# Tuning a nanobody against a phage terminase

A methionine on a helix lies at the centre of the site considered here, with a glutamine beside it and a strand bearing valine and phenylalanine nearby. The target is the large terminase subunit of a *Deinococcus* phage, possibly a single domain of it, and the binder is a 113-residue nanobody. All structures and outcomes are computed, not measured in experiments.

Target sequence: MQFVDAAPRAARRIRYWDRAATEVTKDSPDPDWTVGVLMAIADDGLIYIEDVVRFRGGPLTVEQMILATAEMDHQTYGLNVTIGIEQDPGSAGKSDAANYVRLLSRFNVRVFPVSKAKVVRFGPFSAQAEGKNVRIKRADWNEAYLRTLEKFPTPGVHDDDVDATSGAYNALKDTPQPKPRAAAAQLGPGSLD

Starting nanobody: QVQLQESGGGLVQAGGSLRLSCAASGNTFRDIVMGWYRQAPGKEREFVAAIAGYGHARYADSVKGRFTISRDNAKNTVYLQMNSLKPEDTAVYYCASRLIKYWGQGTQVTVSS

In silico complex, binder last:
Amino acid sequence: MQFVDAAPRAARRIRYWDRAATEVTKDSPDPDWTVGVLMAIADDGLIYIEDVVRFRGGPLTVEQMILATAEMDHQTYGLNVTIGIEQDPGSAGKSDAANYVRLLSRFNVRVFPVSKAKVVRFGPFSAQAEGKNVRIKRADWNEAYLRTLEKFPTPGVHDDDVDATSGAYNALKDTPQPKPRAAAAQLGPGSLD
Amino acid sequence: QVQLQESGGGLVQAGGSLRLSCAASGNTFRDIVMGWYRQAPGKEREFVAAIAGYGHARYADSVKGRFTISRDNAKNTVYLQMNSLKPEDTAVYYCASRLIKYWGQGTQVTVSS
């Protein structure tokens, strides 16, 4: 893919998290990765992968690193970045996502349920990449990220970067753009917000 | 309970370097995200850096490339190496455990032009 130094600042932007809260242990030496993809879609439809955060740890570590990343992104973009939290099926998945909504309540957080197979979820993004509409911000995470995408699907190989990328793109396509509140207020009596 | 003691602050010329240290007491240091925040007079506290127990670090954009966070789990200590310091870095620097949950009294860093 084509590398760039920066995405346009005026873009729709999400930090999408595919979480895995399993520590490395002797009985589980290669657990899944937690991955947070920062993705932007510009007005011209070009897609930018701006950052990939990738780590392992137990639930407390994951929670704290997601919060640290949210503070980082907020210092850069304010509320103009959505924090996407993937919700696993079932009551445990709902409860886990609700805890993150509370933790991240001062940020622009949204929950995205997961219901489709990984290959189906990746289809929309892969079509954009084949159409040469994807740009990657030049950074030290690039080689590992692209290698993971190149190997998908491969049995026994981690695809957490693929899951987070698919989620980020699909969430951005489904997320309505926020309306400026000041513009709505200027319409006066009888206007719609 | 966690007690945190910062050290290493002081006065330094622009372009200079300082290394801050934070000694932590309490249990399970290895399992905890440690971080640094700073607060300049009249401003809100802002995030500087965080490090997970296994060494993965995140940085605010304003310090990326100039500051390095590290930890020594055997000594229960986290460090902030600050290079290429600017007057805008002048602040009280606070060590934090579990991010904002526990933090110390702070150490003053003053960068003169």

Numbering runs sequentially along each chain and follows no antibody scheme. At the start, the binder's Val33 (CDR1) and Ala52 (CDR2) meet that methionine, the target's Met65, while CDR3 lies against the target's Gln64. Framework residues reach the target's Glu71, Met72 and Gln75 farther along the helix.

Mutations are always in the binder. Each variant is built on, and compared with, the best design so far, called the working design.

## 1. His56Tyr and Arg98Leu

With His56Tyr and Arg98Leu in place, predicted binding is stronger than for the starting design. In CDR2, His56 rests against the target's Phe55, whereas the larger tyrosine also covers Val53 and Met65, a greasy patch suited to an aromatic ring. In CDR3, Arg98 lies against the target's Leu60 and Gln64, with a backbone hydrogen bond to the latter, but leucine only grazes the helix.

Elsewhere, the binder's Val33 gains a backbone hydrogen bond to the target's Gln64, and its Tyr54 bonds to the backbone of the target's Arg56. The tyrosine at 56 is a plausible source of the gain, though it is not tested alone. Both mutations enter the working design.

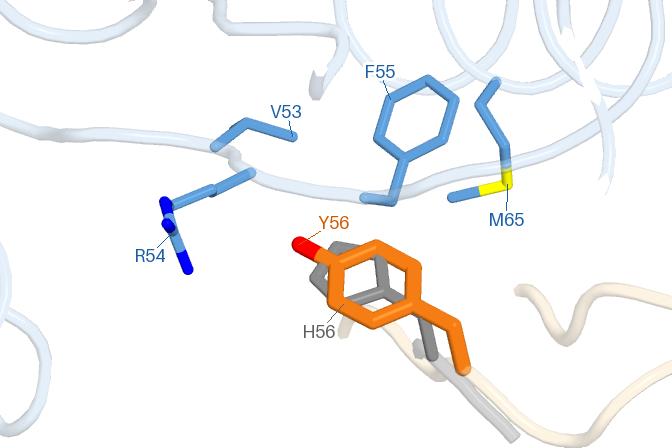
His56Tyr beside the target's Val53, Arg54, Phe55 and Met65, with the old side chain gray, the new one orange and target residues blue. In every panel, a dashed line is a polar contact in that particular model; only those that persist from model to model count as bonds in the text.

## 2. Ile32Asp and Leu98Met

Swapping in Ile32Asp and Leu98Met is predicted to leave a much weaker binder. Ile32 in CDR1 and Leu98 both make only glancing contact around the target's Gln64. The variant cannot be placed reliably on the target, and those light contacts do not explain why. It is dropped.

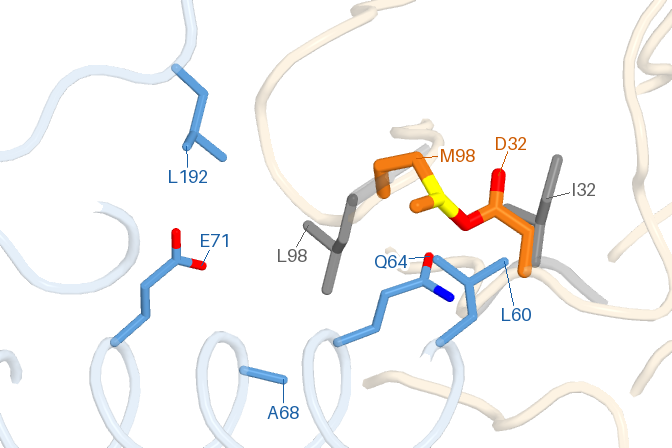
Ile32Asp and Leu98Met, overlaid on the earlier pose, with the target's Leu60, Gln64, Ala68 and Glu71.

## 3. Tyr56Trp and Lys101Tyr

By the model's reckoning, the Tyr56Trp and Lys101Tyr variant binds far more weakly than the working design. No dependable binding geometry emerges. Lys101 in CDR3 has no steady target contact to lose, so suspicion falls on position 56, where tryptophan may be too bulky for tyrosine's place against the target's Val53, Phe55 and Met65. Neither mutation is kept.

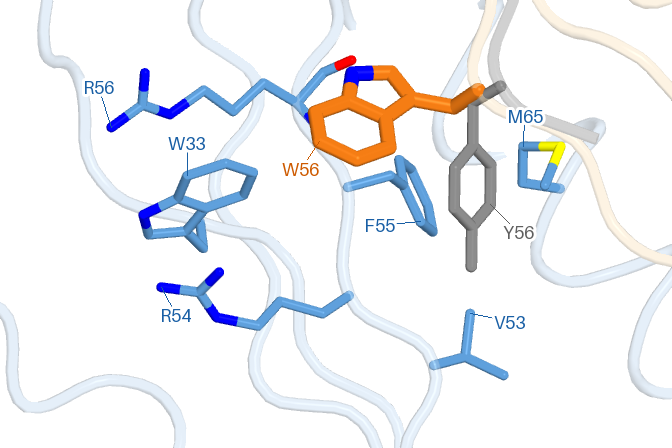
Tyr56Trp with the target's Val53, Arg54, Phe55, Arg56 and Met65.

## 4. Asp31Pro and Arg58His

For Asp31Pro with Arg58His, predicted affinity is severely compromised. Asp31 in CDR1 makes a backbone hydrogen bond to the target's Gln64, which proline's rigid ring could disturb. Arg58 in CDR2 forms a salt bridge with the target's Asp51 and lies across Val53, Met65 and Met72; histidine is shorter and mostly uncharged. Either change could explain why the variant's position is uncertain, and both are discarded.

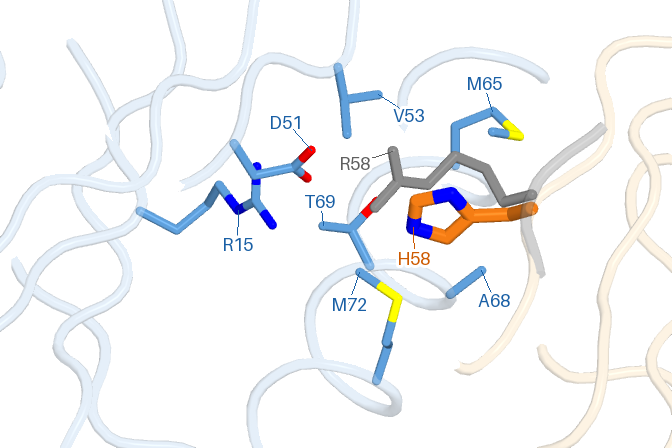
Arg58His among the target's Arg15, Asp51, Val53, Met65 and Met72.

## 5. Tyr56His and Leu99Val

With Tyr56His and Leu99Val in place, modelled binding is far weaker, and no credible pose is found. Position 56 reverts to the ring that covered less of the target's hydrophobic patch. In CDR3, valine may be too short to reach the target's Leu60 and Gln64 as Leu99 does. The starting design docks with His56, so that residue alone is an unlikely explanation. The working design stands.

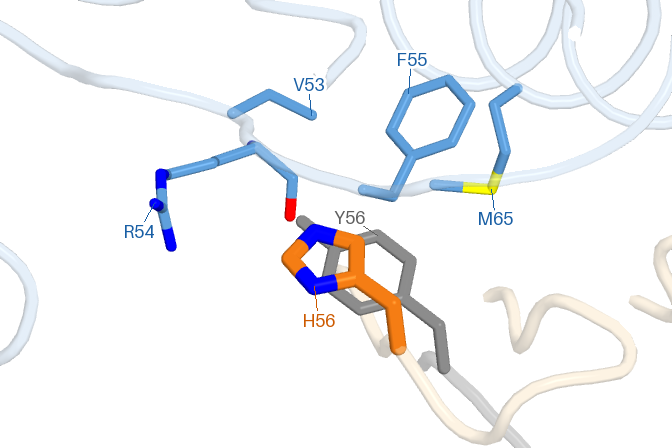
Tyr56His next to the target's Val53, Arg54, Phe55 and Met65.

## 6. Ile32Asn and Tyr54Asp

Swapping in Ile32Asn and Tyr54Asp is expected to give a much stronger binder. Asn32 brushes the target's Gln64 just as isoleucine does. In CDR2, Asp54 gives up tyrosine's packing and hydrogen bond with the target's Arg56, keeping only slight contact. Its negative charge may suit that arginine, although no salt bridge appears.

Meanwhile, the binder's Tyr56 gains a hydrogen bond to the backbone of the target's Arg54, and Leu98 settles against the target's Gln64. The benefit may therefore lie in how the neighbours sit. Both mutations are carried forward.

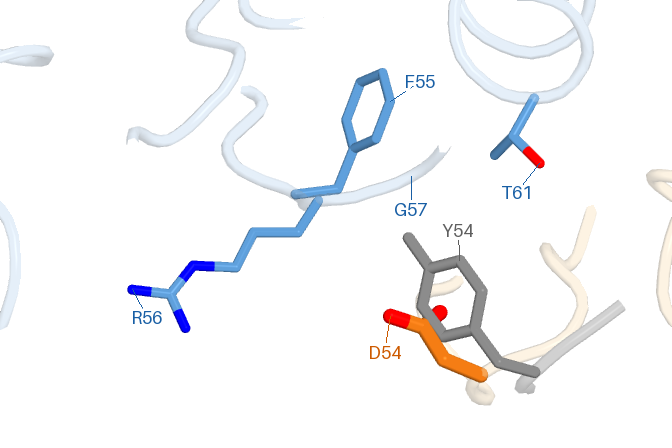
Tyr54Asp near the target's Phe55, Arg56, Gly57 and Thr61.

## 7. Val33Asn and Leu98Thr

The model rates the Val33Asn and Leu98Thr variant a far weaker binder and cannot place it with confidence. Val33 nestles among the target's Thr61, Gln64 and Met65, while Leu98 touches Gln64 and Ala68. Both replacements are more polar, and burying asparagine's amide against methionine is probably costly. The variant is set aside.

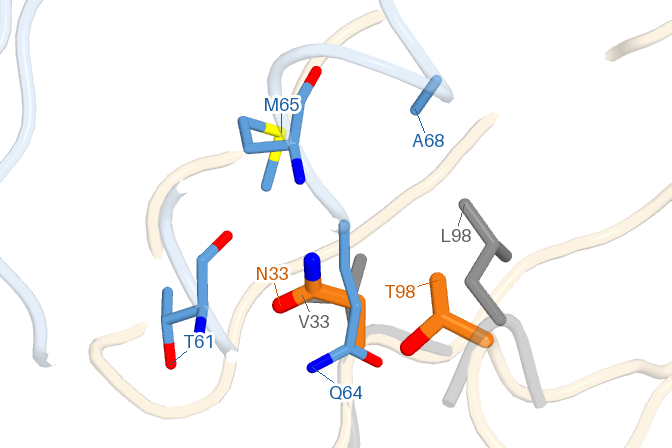
Val33Asn and Leu98Thr, overlaid on the earlier pose, with the target's Thr61, Gln64, Met65 and Ala68.

## 8. Asp31Ser and Val33Asn

Predicted affinity for Asp31Ser with Val33Asn is sharply reduced, again without a trustworthy pose. Asp31 bonds to the target's Gln64 through the backbone, which serine could in principle do too. The mutation shared with variant 7 is Val33Asn, strengthening the inference that this spot beside the target's Met65 needs a nonpolar side chain. Neither is retained.

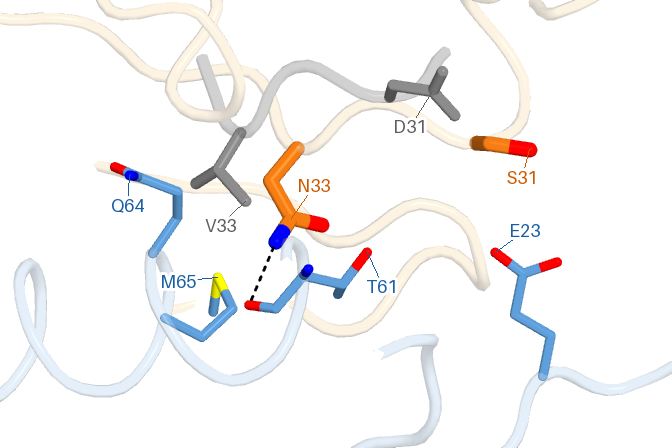
Val33Asn and Asp31Ser with the target's Glu23, Thr61, Gln64 and Met65.

## 9. Thr28Asn and Ala52Ile

With Thr28Asn and Ala52Ile in place, computed binding is stronger than for the working design. Position 28 in CDR1 makes no lasting target contact before or after. Ala52 scarcely reaches the target's Thr61 and Met65, whereas isoleucine presses against both and against Phe55. Filling this space between helix and strand is the likely gain, even though the pose shifts and the binder's Arg58 loses the target's Met72. Both mutations join the working design.

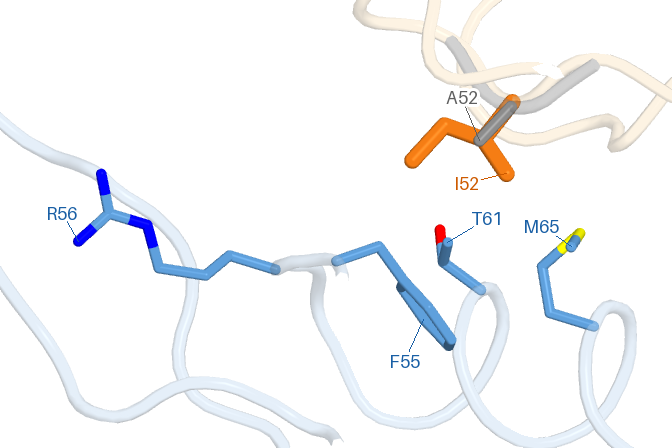
Ala52Ile beside the target's Phe55, Arg56, Thr61 and Met65.

## 10. Ile52Leu and Tyr56Trp

Introducing Ile52Leu and Tyr56Trp is predicted to weaken binding greatly, leaving the complex ill defined. Leucine branches differently from isoleucine and may fit less well against the target's Phe55, Thr61 and Met65. Tryptophan lacks the hydroxyl that probably makes Tyr56's bond to the target's Arg54 backbone. Since Tyr56Trp also features in variant 3, little can be concluded about leucine. Both are dropped.

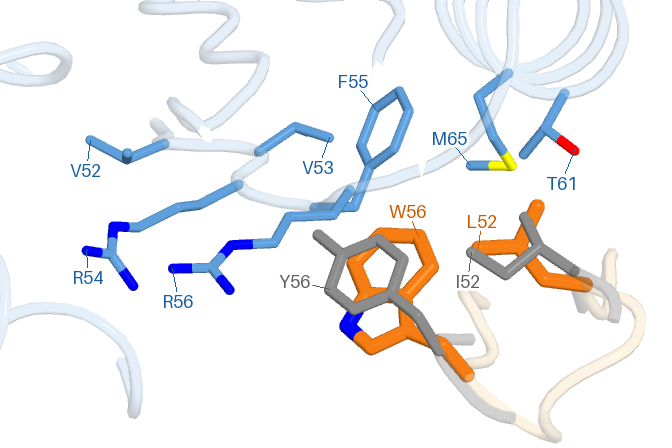
Tyr56Trp and Ile52Leu with the target's Val53, Arg54, Phe55, Thr61 and Met65.

## 11. Tyr59Asp, Leu98Asp and Leu99His

By the model's reckoning, the Tyr59Asp, Leu98Asp and Leu99His variant is a stronger binder than the working design. Position 59 in CDR2 skims the target's Met72 either way, and Asp98 keeps only a trace of leucine's contact with Gln64. Leu99 touches the target's Leu60 and Gln64, with a backbone hydrogen bond to the latter; His99 instead lies along Gln64, Leu67, Ala68 and Glu71. A polar ring plausibly suits that mixed surface.

The binder's Asp31 switches its backbone bond from the target's Gln64 to Thr61, and its Tyr37 loses the target's Glu71. Credit cannot be divided among the three mutations, and all are carried forward.

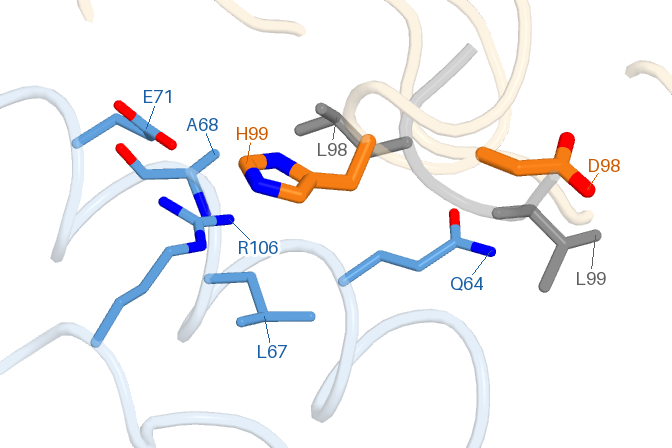
Leu99His and Leu98Asp, with the old binder overlaid on the new pose, near the target's Gln64, Leu67, Ala68, Glu71 and Arg106.

## 12. Val33Asn, Ala50Trp and Ile52Asp

For Val33Asn, Ala50Trp and Ile52Asp together, expected affinity falls steeply, and no reliable placement is found. Val33 and Ile52 both cover the target's Thr61 and Met65, so this puts an amide and a charge into nonpolar packing. Ala50 in CDR2 lies just within reach of the target's Ala68, where tryptophan may lack room. Any of these could be responsible, and none is kept.

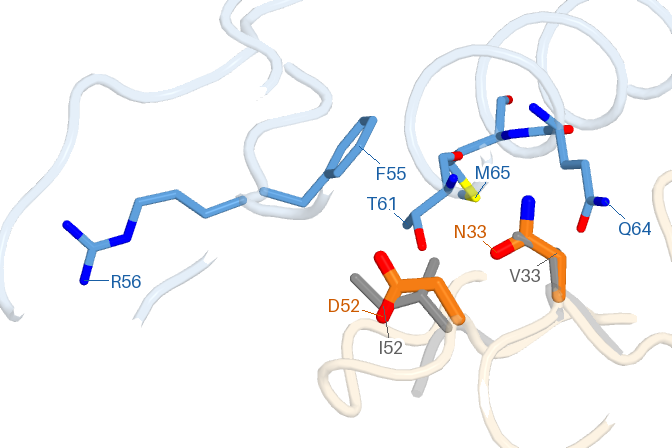
Val33Asn and Ile52Asp, overlaid on the earlier pose, with the target's Phe55, Thr61, Gln64 and Met65.

## 13. Asp31Ser, Tyr56Gln and Arg58Leu

With Asp31Ser, Tyr56Gln and Arg58Leu in place, predicted binding is far weaker. Ser31 keeps the backbone bond to the target's Thr61 and removes a like charge near Glu23. Gln56 still touches the target's Phe55 and Met65 but loses Val53 and Arg54, hydrogen bond included.

Leu58 retains the target's Val53 and Met65 and adds Ala68, Thr69 and Met72, yet forfeits the salt bridge to Asp51 and a hydrogen bond to the Val52 backbone. The binder's Val33 also loses the target's Thr61. Extra greasy contact apparently cannot replace the polar anchors on the strand, and the variant is discarded.

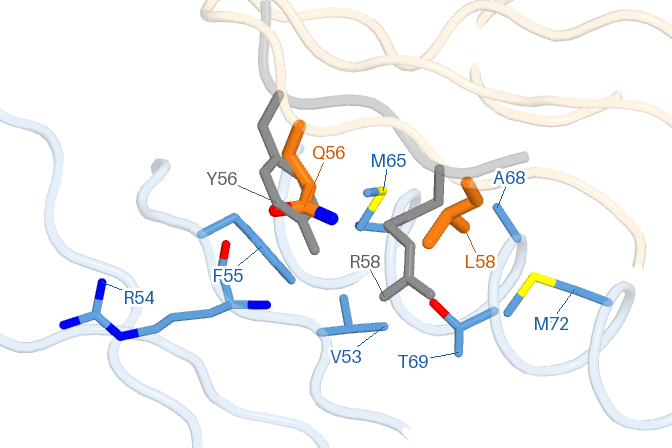
Arg58Leu and Tyr56Gln with the target's Val53, Arg54, Phe55, Met65, Ala68 and Met72.

## 14. Asn32Arg, Asp54Gln and Arg58Ser

Swapping in Asn32Arg, Asp54Gln and Arg58Ser is predicted to leave a much weaker binder, with no convincing pose. Asn32 lightly touches the target's Leu60 and Gln64, and Asp54 its Arg56. Arg58 has the most to lose, since serine can neither reach the target's Asp51 nor cover Val53 and Met65. That reading agrees with variants 4 and 13. The working design is unchanged.

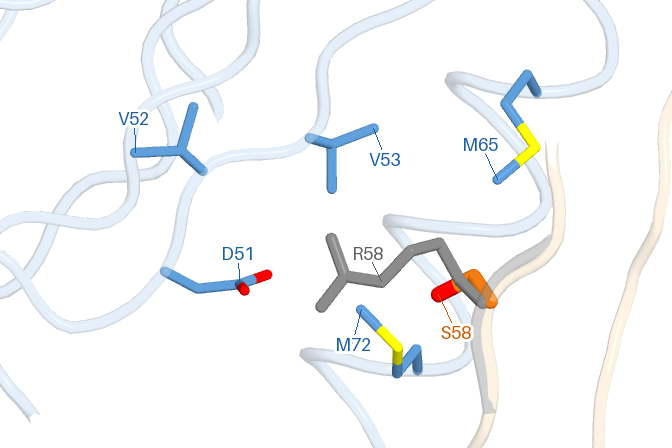
Arg58Ser, overlaid on the earlier pose, with the target's Asp51, Val52, Val53, Met65 and Met72.

## 15. Asp98Glu and Ile100Leu

The model puts the Asp98Glu and Ile100Leu variant about level with the working design for binding. The longer Glu98 makes fuller contact with the target's Gln64. Ile100 grazes the target's Glu71 and Arg106, and leucine only Glu71. These conservative CDR3 changes seem to matter little, and they are not adopted.

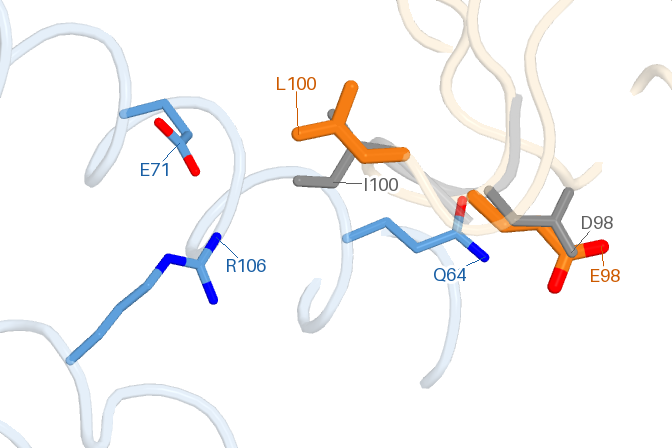
Ile100Leu and Asp98Glu near the target's Gln64, Glu71 and Arg106.

## 16. Asp54Phe and Tyr56Trp

Predicted affinity for Asp54Phe with Tyr56Trp is heavily compromised, and the pose is unresolved. Phenylalanine removes the negative charge near the target's Arg56, although earlier designs dock with an aromatic at 54. Tryptophan again displaces Tyr56 from the target's strand and Met65, making it the likelier cause. Neither mutation is kept.

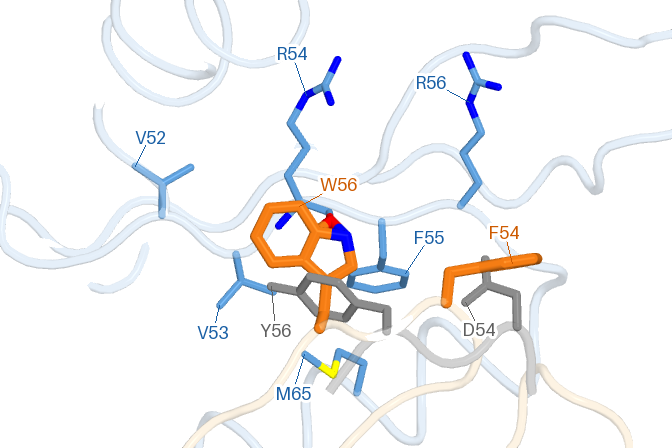
Tyr56Trp and Asp54Phe with the target's Val53, Arg54, Phe55, Arg56 and Met65.

## The resulting design

Variant 11 is the best overall, with a confidently modelled interface and far stronger predicted binding than the start. It carries Thr28Asn, Ile32Asn, Ala52Ile, Tyr54Asp, His56Tyr, Tyr59Asp, Arg98Asp and Leu99His.

Final nanobody: QVQLQESGGGLVQAGGSLRLSCAASGNNFRDNVMGWYRQAPGKEREFVAAIIGDGYARDADSVKGRFTISRDNAKNTVYLQMNSLKPEDTAVYYCASDHIKYWGQGTQVTVSS

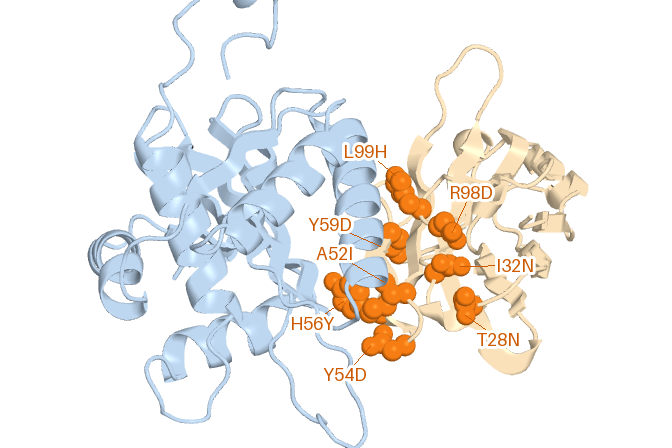
The whole final complex, with the target pale blue, the binder pale orange and side chains that differ from the start as orange spheres.

## What this target wants

Every variant combines mutations, so preferences at single positions remain inferences. The predictions favor nonpolar cover around the target's Met65, supplied by the binder's Val33 and Ile52. Along the target's strand, they favor Tyr56, which joins aromatic packing to a hydrogen bond with the Arg54 backbone, and Arg58, which is long enough to cover Val53 and pair with Asp51.

On the target's helix, the binder's His99 suits the stretch from Gln64 to Glu71. The framework extends the interface, with Arg45 pairing with the target's Glu71 and Phe47 meeting its Met72 and Gln75. At the edges, the favored design has small polar residues at 32 and 54, and either acid serves at 98.

The predictions argue against polar side chains at 33, charge at 52, tryptophan at 56, and trading Arg58 for a shorter, uncharged residue.